# Notebook: a nanobody against a Brassicales C2 domain

The target was a C2 domain-containing protein from Brassicales; the sequence used may be only one domain of it. The binder was a nanobody of 125 residues. Both chains are numbered sequentially from their first residue, so binder numbers do not follow an antibody scheme. Every structure and every outcome below was computed, not measured, and any of them could be mistaken.

Target sequence: MEDLVGLLRIRVKRGMNLVSRDSQSSDPFVVVTMGSQTLKTHRVENNCNPEWNDELTLAFNDHNQPVILEVYDKDTFTSHDKMGDAEIDIRPFLEIQAMGLQDLPDGTEVKRVKPSTDNCLAQESRIAFSNGKIVQDMVLKLRNVESGDVEIQIEWISVP

Starting design: QVQLVESGGGSVQAGGSLRLSCAASGSTLSSYAVGWFRQAPGKEREGVAALLASFGITYYANSVKGRFTVSLDNAKNTVYLQMNSLKPEDTALYYCAATDILKGINLHPEHFDYWGQGTQVTVSA

Predicted complex (target, then binder):
Amino acid sequence: MEDLVGLLRIRVKRGMNLVSRDSQSSDPFVVVTMGSQTLKTHRVENNCNPEWNDELTLAFNDHNQPVILEVYDKDTFTSHDKMGDAEIDIRPFLEIQAMGLQDLPDGTEVKRVKPSTDNCLAQESRIAFSNGKIVQDMVLKLRNVESGDVEIQIEWISVP
Amino acid sequence: QVQLVESGGGSVQAGGSLRLSCAASGSTLSSYAVGWFRQAPGKEREGVAALLASFGITYYANSVKGRFTVSLDNAKNTVYLQMNSLKPEDTALYYCAATDILKGINLHPEHFDYWGQGTQVTVSA
């Protein structure tokens, strides 16, 4: 088997103010890709503010490939079923994870990552200690669309 | 190449418990994500729980959190689903499924490559 470096768990919490496509209703779902890995949430019918609360877990095997989030409307037959996309910039998170922090109180903030031209953050993103590990909360501003944000949380799962 | 066989289904009164087994052959489960899925008549197959076999990492659908527990017995190459506090809405055909952990993990039936034949669970009021 390939050498597994670790796992990145992505909780895809919700979408906010997602666009509607041709039918005036959207049945949105999220697709996360990294290399050949493709993971998707369930769809939420007729809702532009869906609450998915799905956990998607990416397997890392020592390749630095971008993590891409895309939102689709299941209810269309057109080539324009996308409702936006974003790159999930995990570099600040992995840098903090590599520090090996332990035994901090729950809620201890380790870093804030500001929105920039180099990321898809809609607002400041907090990396914090929670239940023996670091997590990062992100609100992603979707690209290639007039509106929409997606809220996620990421965490690293170490493997032996 | 992995082959999966479920067992342990049956009938039980609401509030009761059952333990399902998923015995694997042909390969060890160490490199697999193993999932439990269920399908009630007239409904789509839905994810119930998953386990990354070598790591003890688990996932649960919201409808079963706190009631169901998935676990692994490495020596027997078998994954279990312990179902407690059963409700009539848990009545379904339960499937065990597996996929290579390097494909990533989610609770979506289309993500899993290998499937068992299913075991029936019936919960009466």

The starting design was modelled against a mixed surface: strand residues such as the target's L7, R9, L39, K40, L56 and T57, plus loop residues including L4, V159 and P160. Two binder loops did most of the work. In CDR2, F55 sat against L4, V159 and P160, I57 against I157, and Y59 against R9 and T57, with a hydrogen bond to T57. In CDR3, the backbone of G104 bonded to Q37 and the backbone of I105 paired with that of T57. N106 lay against L39 and L56 while its side chain bonded to the backbone of K40. H108 rested on K40, and E110 formed a salt bridge with the same lysine.

Each substitution below was made on the current lead, the best design up to that point.

## 1. N106->F

The first design replaced the CDR3 asparagine N106 with phenylalanine. It was far inferior to the starting design by the score. N106 had touched L39 and L56 and bonded through its side chain to the backbone of K40. With F106, the model settled on no dependable placement, so no new contacts can be read. Phenylalanine is much larger than asparagine, and its bulk probably did not fit here. The starting design remained the current lead.

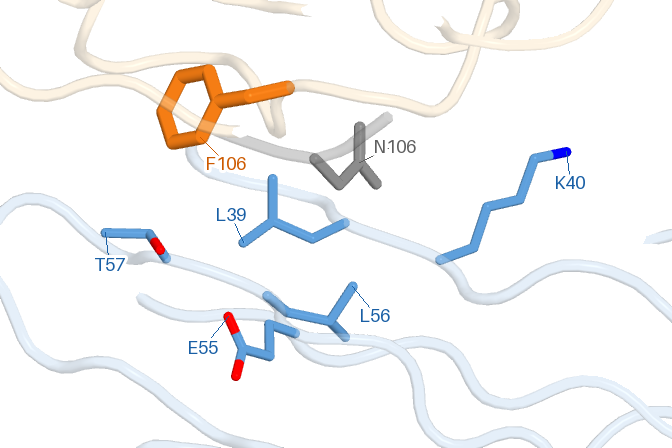
Close-up of N106->F, with the old side chain in gray, the new one in orange and target residues L39, K40, E55, L56 and T57 in blue. Only one of the repeated predictions is pictured each time, with dashes for its possible hydrogen bonds; the text goes by what most predictions agree on, which may be fewer bonds.

## 2. L52->V / G104->A

This design shortened L52 in CDR2 to valine and gave G104 in CDR3 a methyl side chain. By the score it was far inferior to the current lead. L52 had only grazed the target's L7, whereas the backbone of G104 had bonded to Q37. Neither new residue could be placed with confidence. The extra methyl group at 104 may have been hard to fit so near the target, but the pair was tried together and the loss cannot be assigned. Neither substitution was kept.

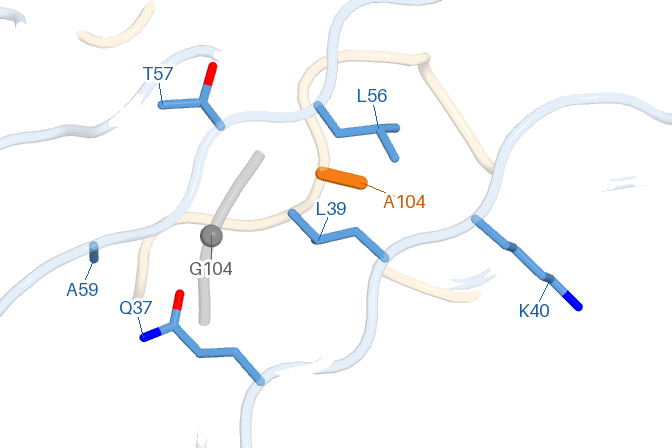
Close-up of G104->A, laid onto the earlier design's pose, with target residues Q37, L39, K40, L56, T57 and A59.

## 3. N106->A

Position 106 came up again, this time with alanine. The design was superior to the current lead by the score. A106 kept its contact with L39 but gave up L56 and the side-chain bond to the backbone of K40. Elsewhere, F55 in CDR2 now also reached the target's L7 and I157. A small nonpolar side chain seems to suit the spot beside L39, even at the cost of a hydrogen bond. A106 was carried forward in the new lead.

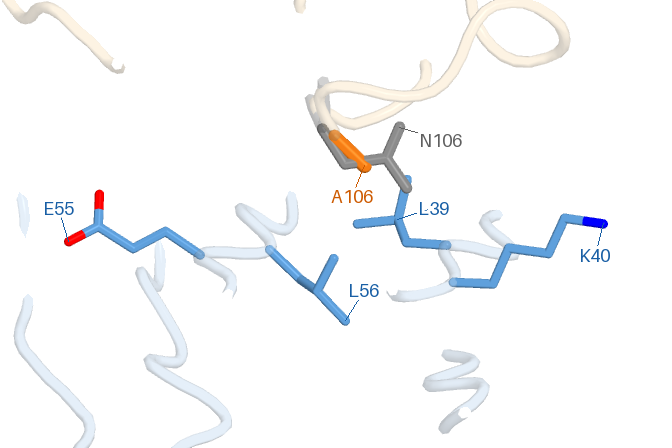
Close-up of N106->A, with target residues L39, K40, E55 and L56.

## 4. F55->M / I101->K

Here F55 in CDR2 became methionine and I101 in CDR3 became lysine. The result was far inferior by the score. In the current lead, F55 covered a broad patch of L4, L7, I157, S158, V159 and P160, while I101 made only passing contact with L7 and A59. The model gave no trustworthy position for either replacement. Lysine brings a positive charge close to nonpolar neighbors, and methionine lacks an aromatic ring; either could have hurt, and the design does not say which did. The lead was unchanged.

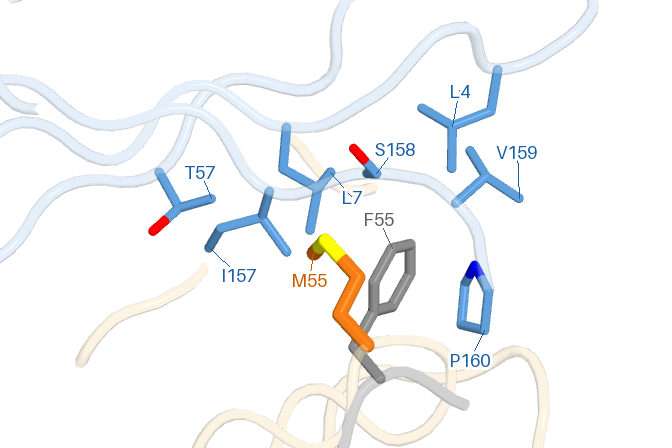
Close-up of F55->M, laid onto the earlier design's pose, with target residues L4, L7, T57, I157, S158, V159 and P160.

## 5. I57->F / L102->I

This design put phenylalanine at 57 in CDR2 and isoleucine at 102 in CDR3. It proved inferior by the score, though not by the wide margin of the previous design. F57 held on to I157 and added R9, so that side lost nothing visible. L102, however, had rested on the target's L4, and I102 only skimmed Q37 and A59 instead. The lost nonpolar contact with L4 is a plausible reason, but the two substitutions were not separated. Both were dropped.

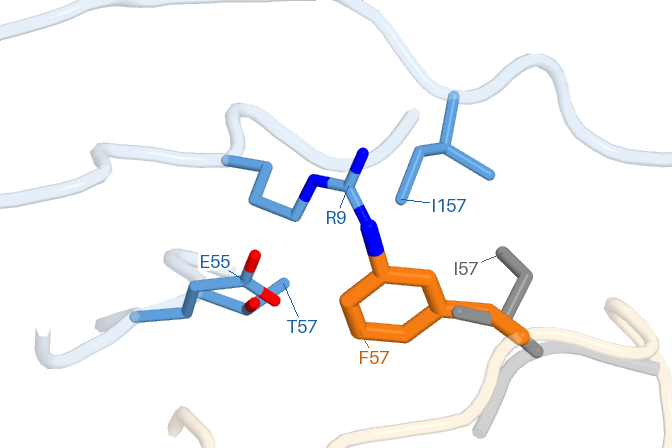
Close-up of I57->F, with target residues R9, E55, T57 and I157.

## 6. L52->M / E110->D

L52 in CDR2 was changed to methionine, and E110 in CDR3 to the shorter acid aspartate. By the score, this design was superior to the current lead. L52 had hardly met the target's L7; M52 lay firmly against it. D110 kept both the contact and the salt bridge that E110 had made with K40. In the framework, E44 also gained a salt bridge with the target's R43. The better nonpolar contact at L7 may have helped, though the credit belongs to the pair. M52 and D110 joined A106 in the lead.

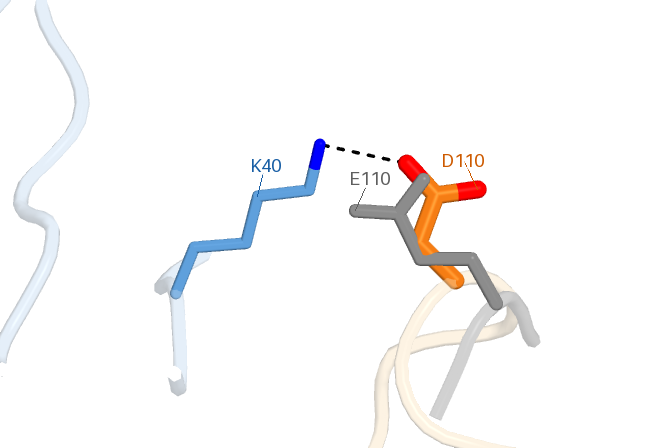
Close-up of E110->D, with target residue K40.

## 7. A106->L

Alanine 106, now part of the lead, was exchanged for leucine. The design was far inferior by the score. A106 had sat against L39, and L106 had no reliable modelled position at all. Leucine is nonpolar like alanine, so polarity is an unlikely cause; its greater size is the likelier one, in line with the phenylalanine tried earlier. A106 stayed.

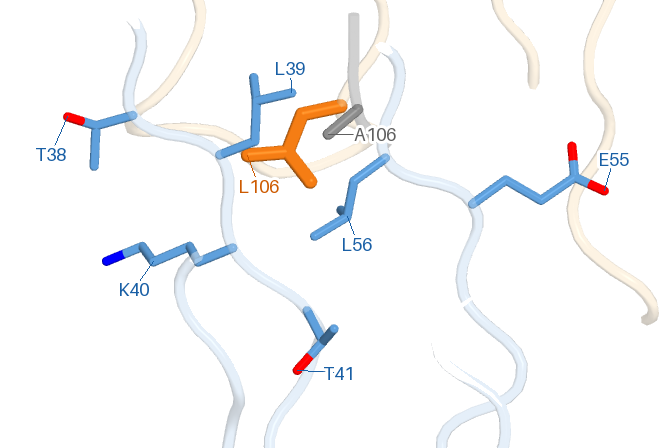
Close-up of A106->L, laid onto the earlier design's pose, with target residues T38, L39, K40, T41, E55 and L56.

## 8. K103->L / G104->I

Two neighbors in CDR3 were altered together: K103 to leucine and G104 to isoleucine. The outcome was far inferior by the score. Both originals made light contact with Q37 and L39, and G104 also came close to T57 and A59. Once they were replaced, the model had no confidence in where either residue belonged. A branched side chain in place of glycine's single hydrogen could well crowd the target here, but K103->L was never tried alone. The lead did not change.

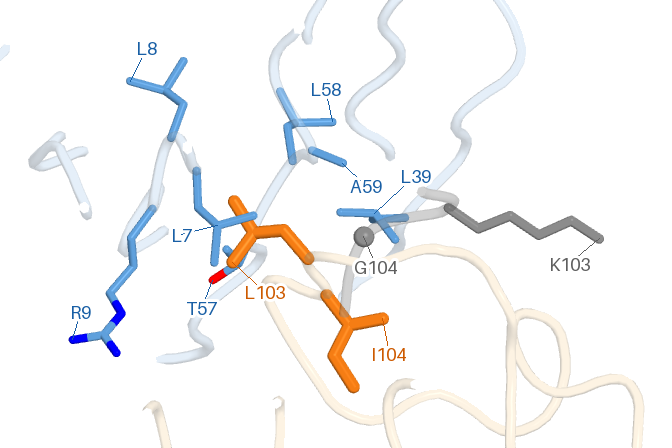
Close-up of K103->L / G104->I, laid onto the earlier design's pose, with target residues L7, L8, R9, L39, T57, L58 and A59.

## 9. Y59->G / I105->M

Y59 in CDR2 was cut back to glycine, and I105 in CDR3 became methionine. This design was superior to the current lead by the score. On paper it gave contacts away: Y59 had touched R9 and E55 and bonded to T57, while G59 only brushed E55. M105 preserved the backbone pairing with T57 but not the side-chain packing. In return, the backbone of T58 bonded to R9, and H111 settled against K40. Those gains may have offset the losses, but the contacts do not fully explain the improvement, nor show which substitution mattered. G59 and M105 were both carried forward.

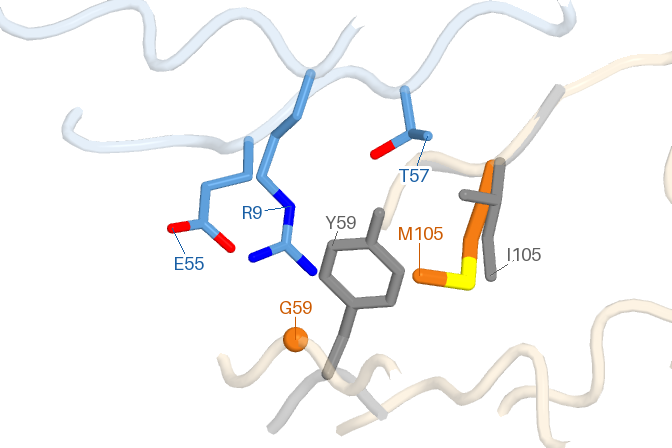
Close-up of Y59->G / I105->M, with target residues R9, E55 and T57.

## 10. G104->A

Alanine returned at position 104, this time as the only substitution. It was far inferior by the score. G104 lay lightly against Q37, L39, T57 and A59, and A104 could not be placed dependably. With nothing else altered, the loss belongs to this residue. The added methyl group is small, so the likely inference is that there is very little spare room at 104. The glycine was retained.

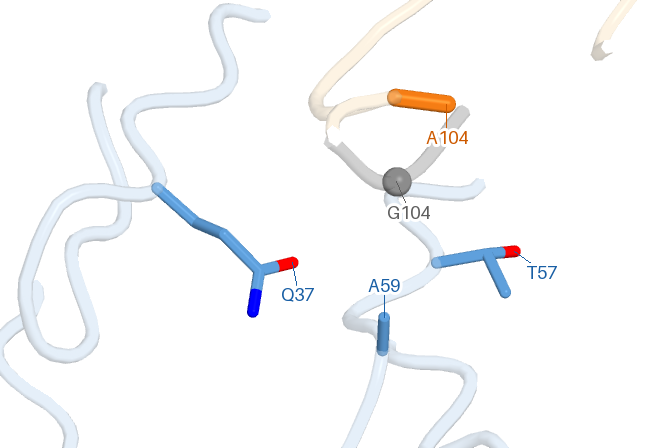
Close-up of G104->A, laid onto the earlier design's pose, with target residues Q37, T57 and A59.

## 11. I57->Q

I57 in CDR2 was replaced by the polar residue glutamine. By the score, the design was level with the current lead. I57 had packed against R9 and I157; Q57 kept I157 and met R9 through a hydrogen bond. Against that, the backbone bond from T58 to R9 disappeared, as did the side-chain bonds from H111 to the backbones of T38 and K40. A polar side chain can satisfy arginine in its own way, which may be why gains and losses roughly balanced. With no advantage shown, I57 stayed.

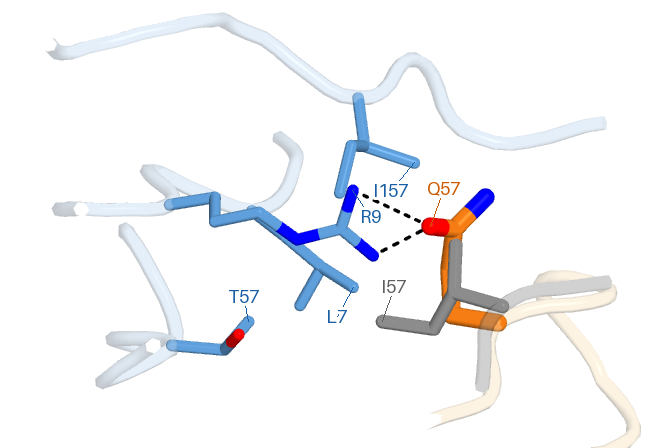
Close-up of I57->Q, with target residues L7, R9, T57 and I157.

## 12. I57->V / I101->N

This design paired valine at 57 with asparagine at 101. It too was about equal to the current lead by the score. V57 stayed on I157 but exchanged R9 for L7. I101 had rested on the target's M1, while N101 merely approached A59. F55 let go of I157 and S158, and H111 lost its bond to the backbone of T38. Valine remains nonpolar, which fits the contact kept with I157, but the contacts do not explain why the other losses cost so little. The lead stood.

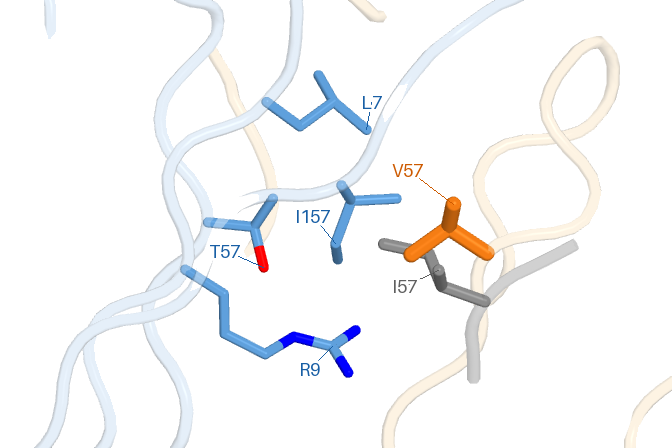
Close-up of I57->V, with target residues L7, R9, T57 and I157.

## 13. L102->S / G104->P

In CDR3, L102 became serine and G104 became proline. The design was far inferior by the score. L102 had covered the target's L4, and G104 had lain close to Q37, L39, T57 and A59; neither replacement had a believable position. Serine is small and polar, a poor substitute for leucine against another leucine, and proline is bulkier and more rigid than glycine. Either change could have been enough. Both were discarded.

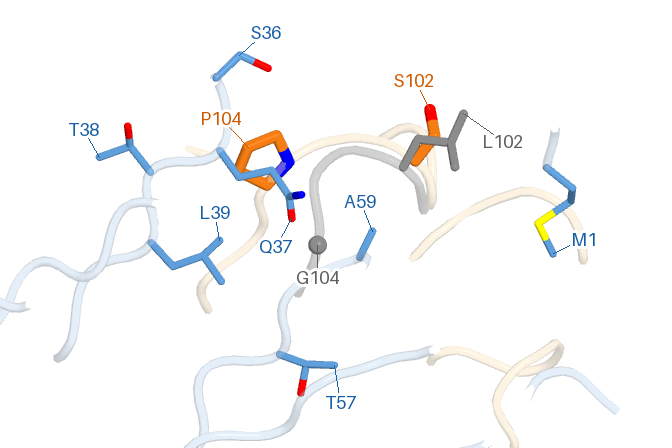
Close-up of L102->S / G104->P, laid onto the earlier design's pose, with target residues M1, S36, Q37, T38, L39, T57 and A59.

## 14. G104->Q

Glutamine was tried alone at position 104. By the score it was far inferior to the current lead. The light contacts of G104 with Q37, L39, T57 and A59 gave way to a residue the model could not place. Glutamine could in principle form hydrogen bonds, yet that brought no visible benefit; its size is the simplest explanation. G104 was kept.

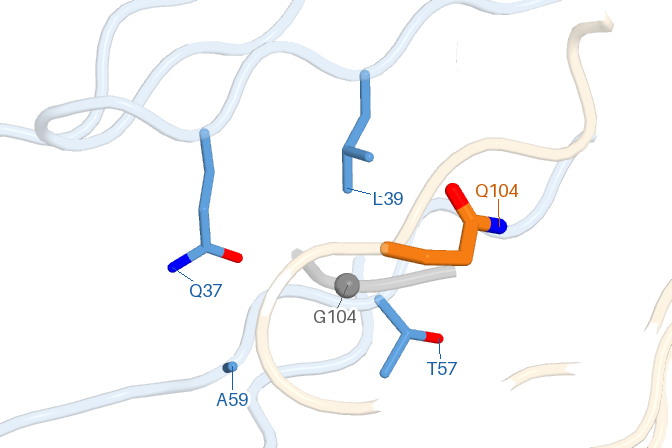
Close-up of G104->Q, laid onto the earlier design's pose, with target residues Q37, L39, T57 and A59.

## 15. F55->Y / I101->Y

Tyrosine was placed at both F55 in CDR2 and I101 in CDR3. The design was far inferior by the score, and the whole binder moved to a different pose. F55 had covered L4, L7, I157, S158, V159 and P160; Y55 landed on I96 instead. Y101 held no lasting contact, L102 came away from L4, and H111 lost its bonds to the backbones of T38 and K40. The hydroxyl group of tyrosine may sit badly in a nonpolar patch, but the second tyrosine could equally have caused the shift. The lead was unchanged.

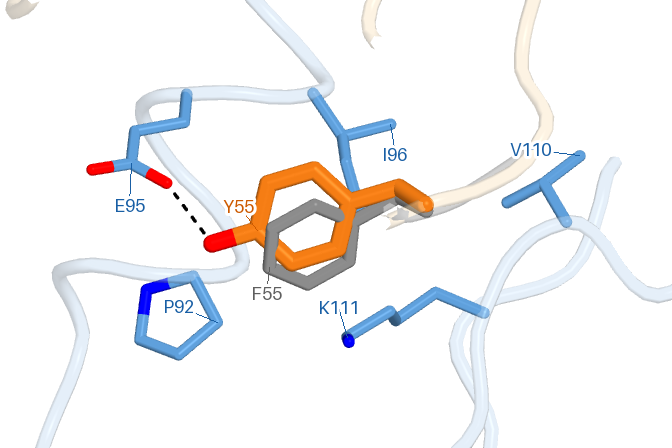
Close-up of F55->Y, with the old binder laid onto the new pose and target residues P92, E95, I96, V110 and K111.

## The final design

The best design was the one from the ninth trial, carrying L52->M, Y59->G, I105->M, N106->A and E110->D. By the score it was far superior to the starting design, and its interface was modelled with confidence.

Final design: QVQLVESGGGSVQAGGSLRLSCAASGSTLSSYAVGWFRQAPGKEREGVAALMASFGITGYANSVKGRFTVSLDNAKNTVYLQMNSLKPEDTALYYCAATDILKGMALHPDHFDYWGQGTQVTVSA

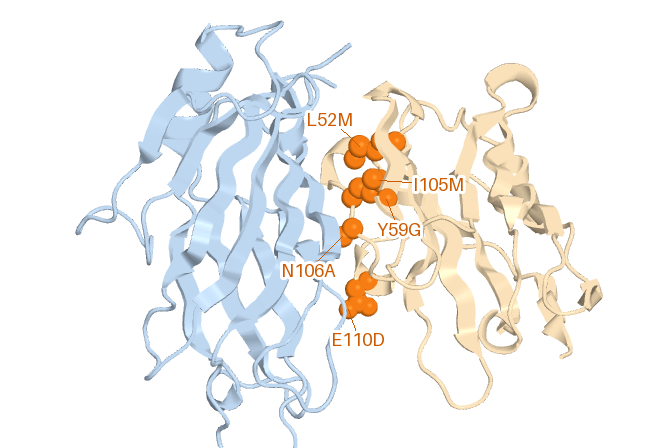
The whole final complex, with the target in pale blue, the binder in pale orange and the side chains that differ from the start as orange spheres.

## What this target wants from a binder

The predictions favor a nonpolar CDR2 set against L4, L7, I157, V159 and P160. F55 is its center. Methionine and tyrosine there both went with heavy losses, though each came with a change at 101, so the case for phenylalanine is strong but not isolated. Methionine at 52 reaches L7 and arrived in a better design alongside D110. Position 57 is forgiving: glutamine matched isoleucine, as did valine paired with N101.

In CDR3, the predictions favor glycine at 104 most firmly. Alanine and glutamine each failed alone, and isoleucine and proline failed in pairs, so any side chain there is best avoided. Position 106, beside L39, wants something small: alanine beat asparagine, while leucine and phenylalanine did badly. Leucine at 102 suits L4, although its replacements were only tested in company.

K40 calls for an acid at 110, and aspartate kept the salt bridge that glutamate had made. The backbone pairing between 105 and T57 survived the change to methionine and seems worth preserving. Glycine at 59 was accepted together with M105, so large side chains are not needed everywhere. E44, H108 and H111 also make contacts in the final model, but they were never varied, and their importance remains open.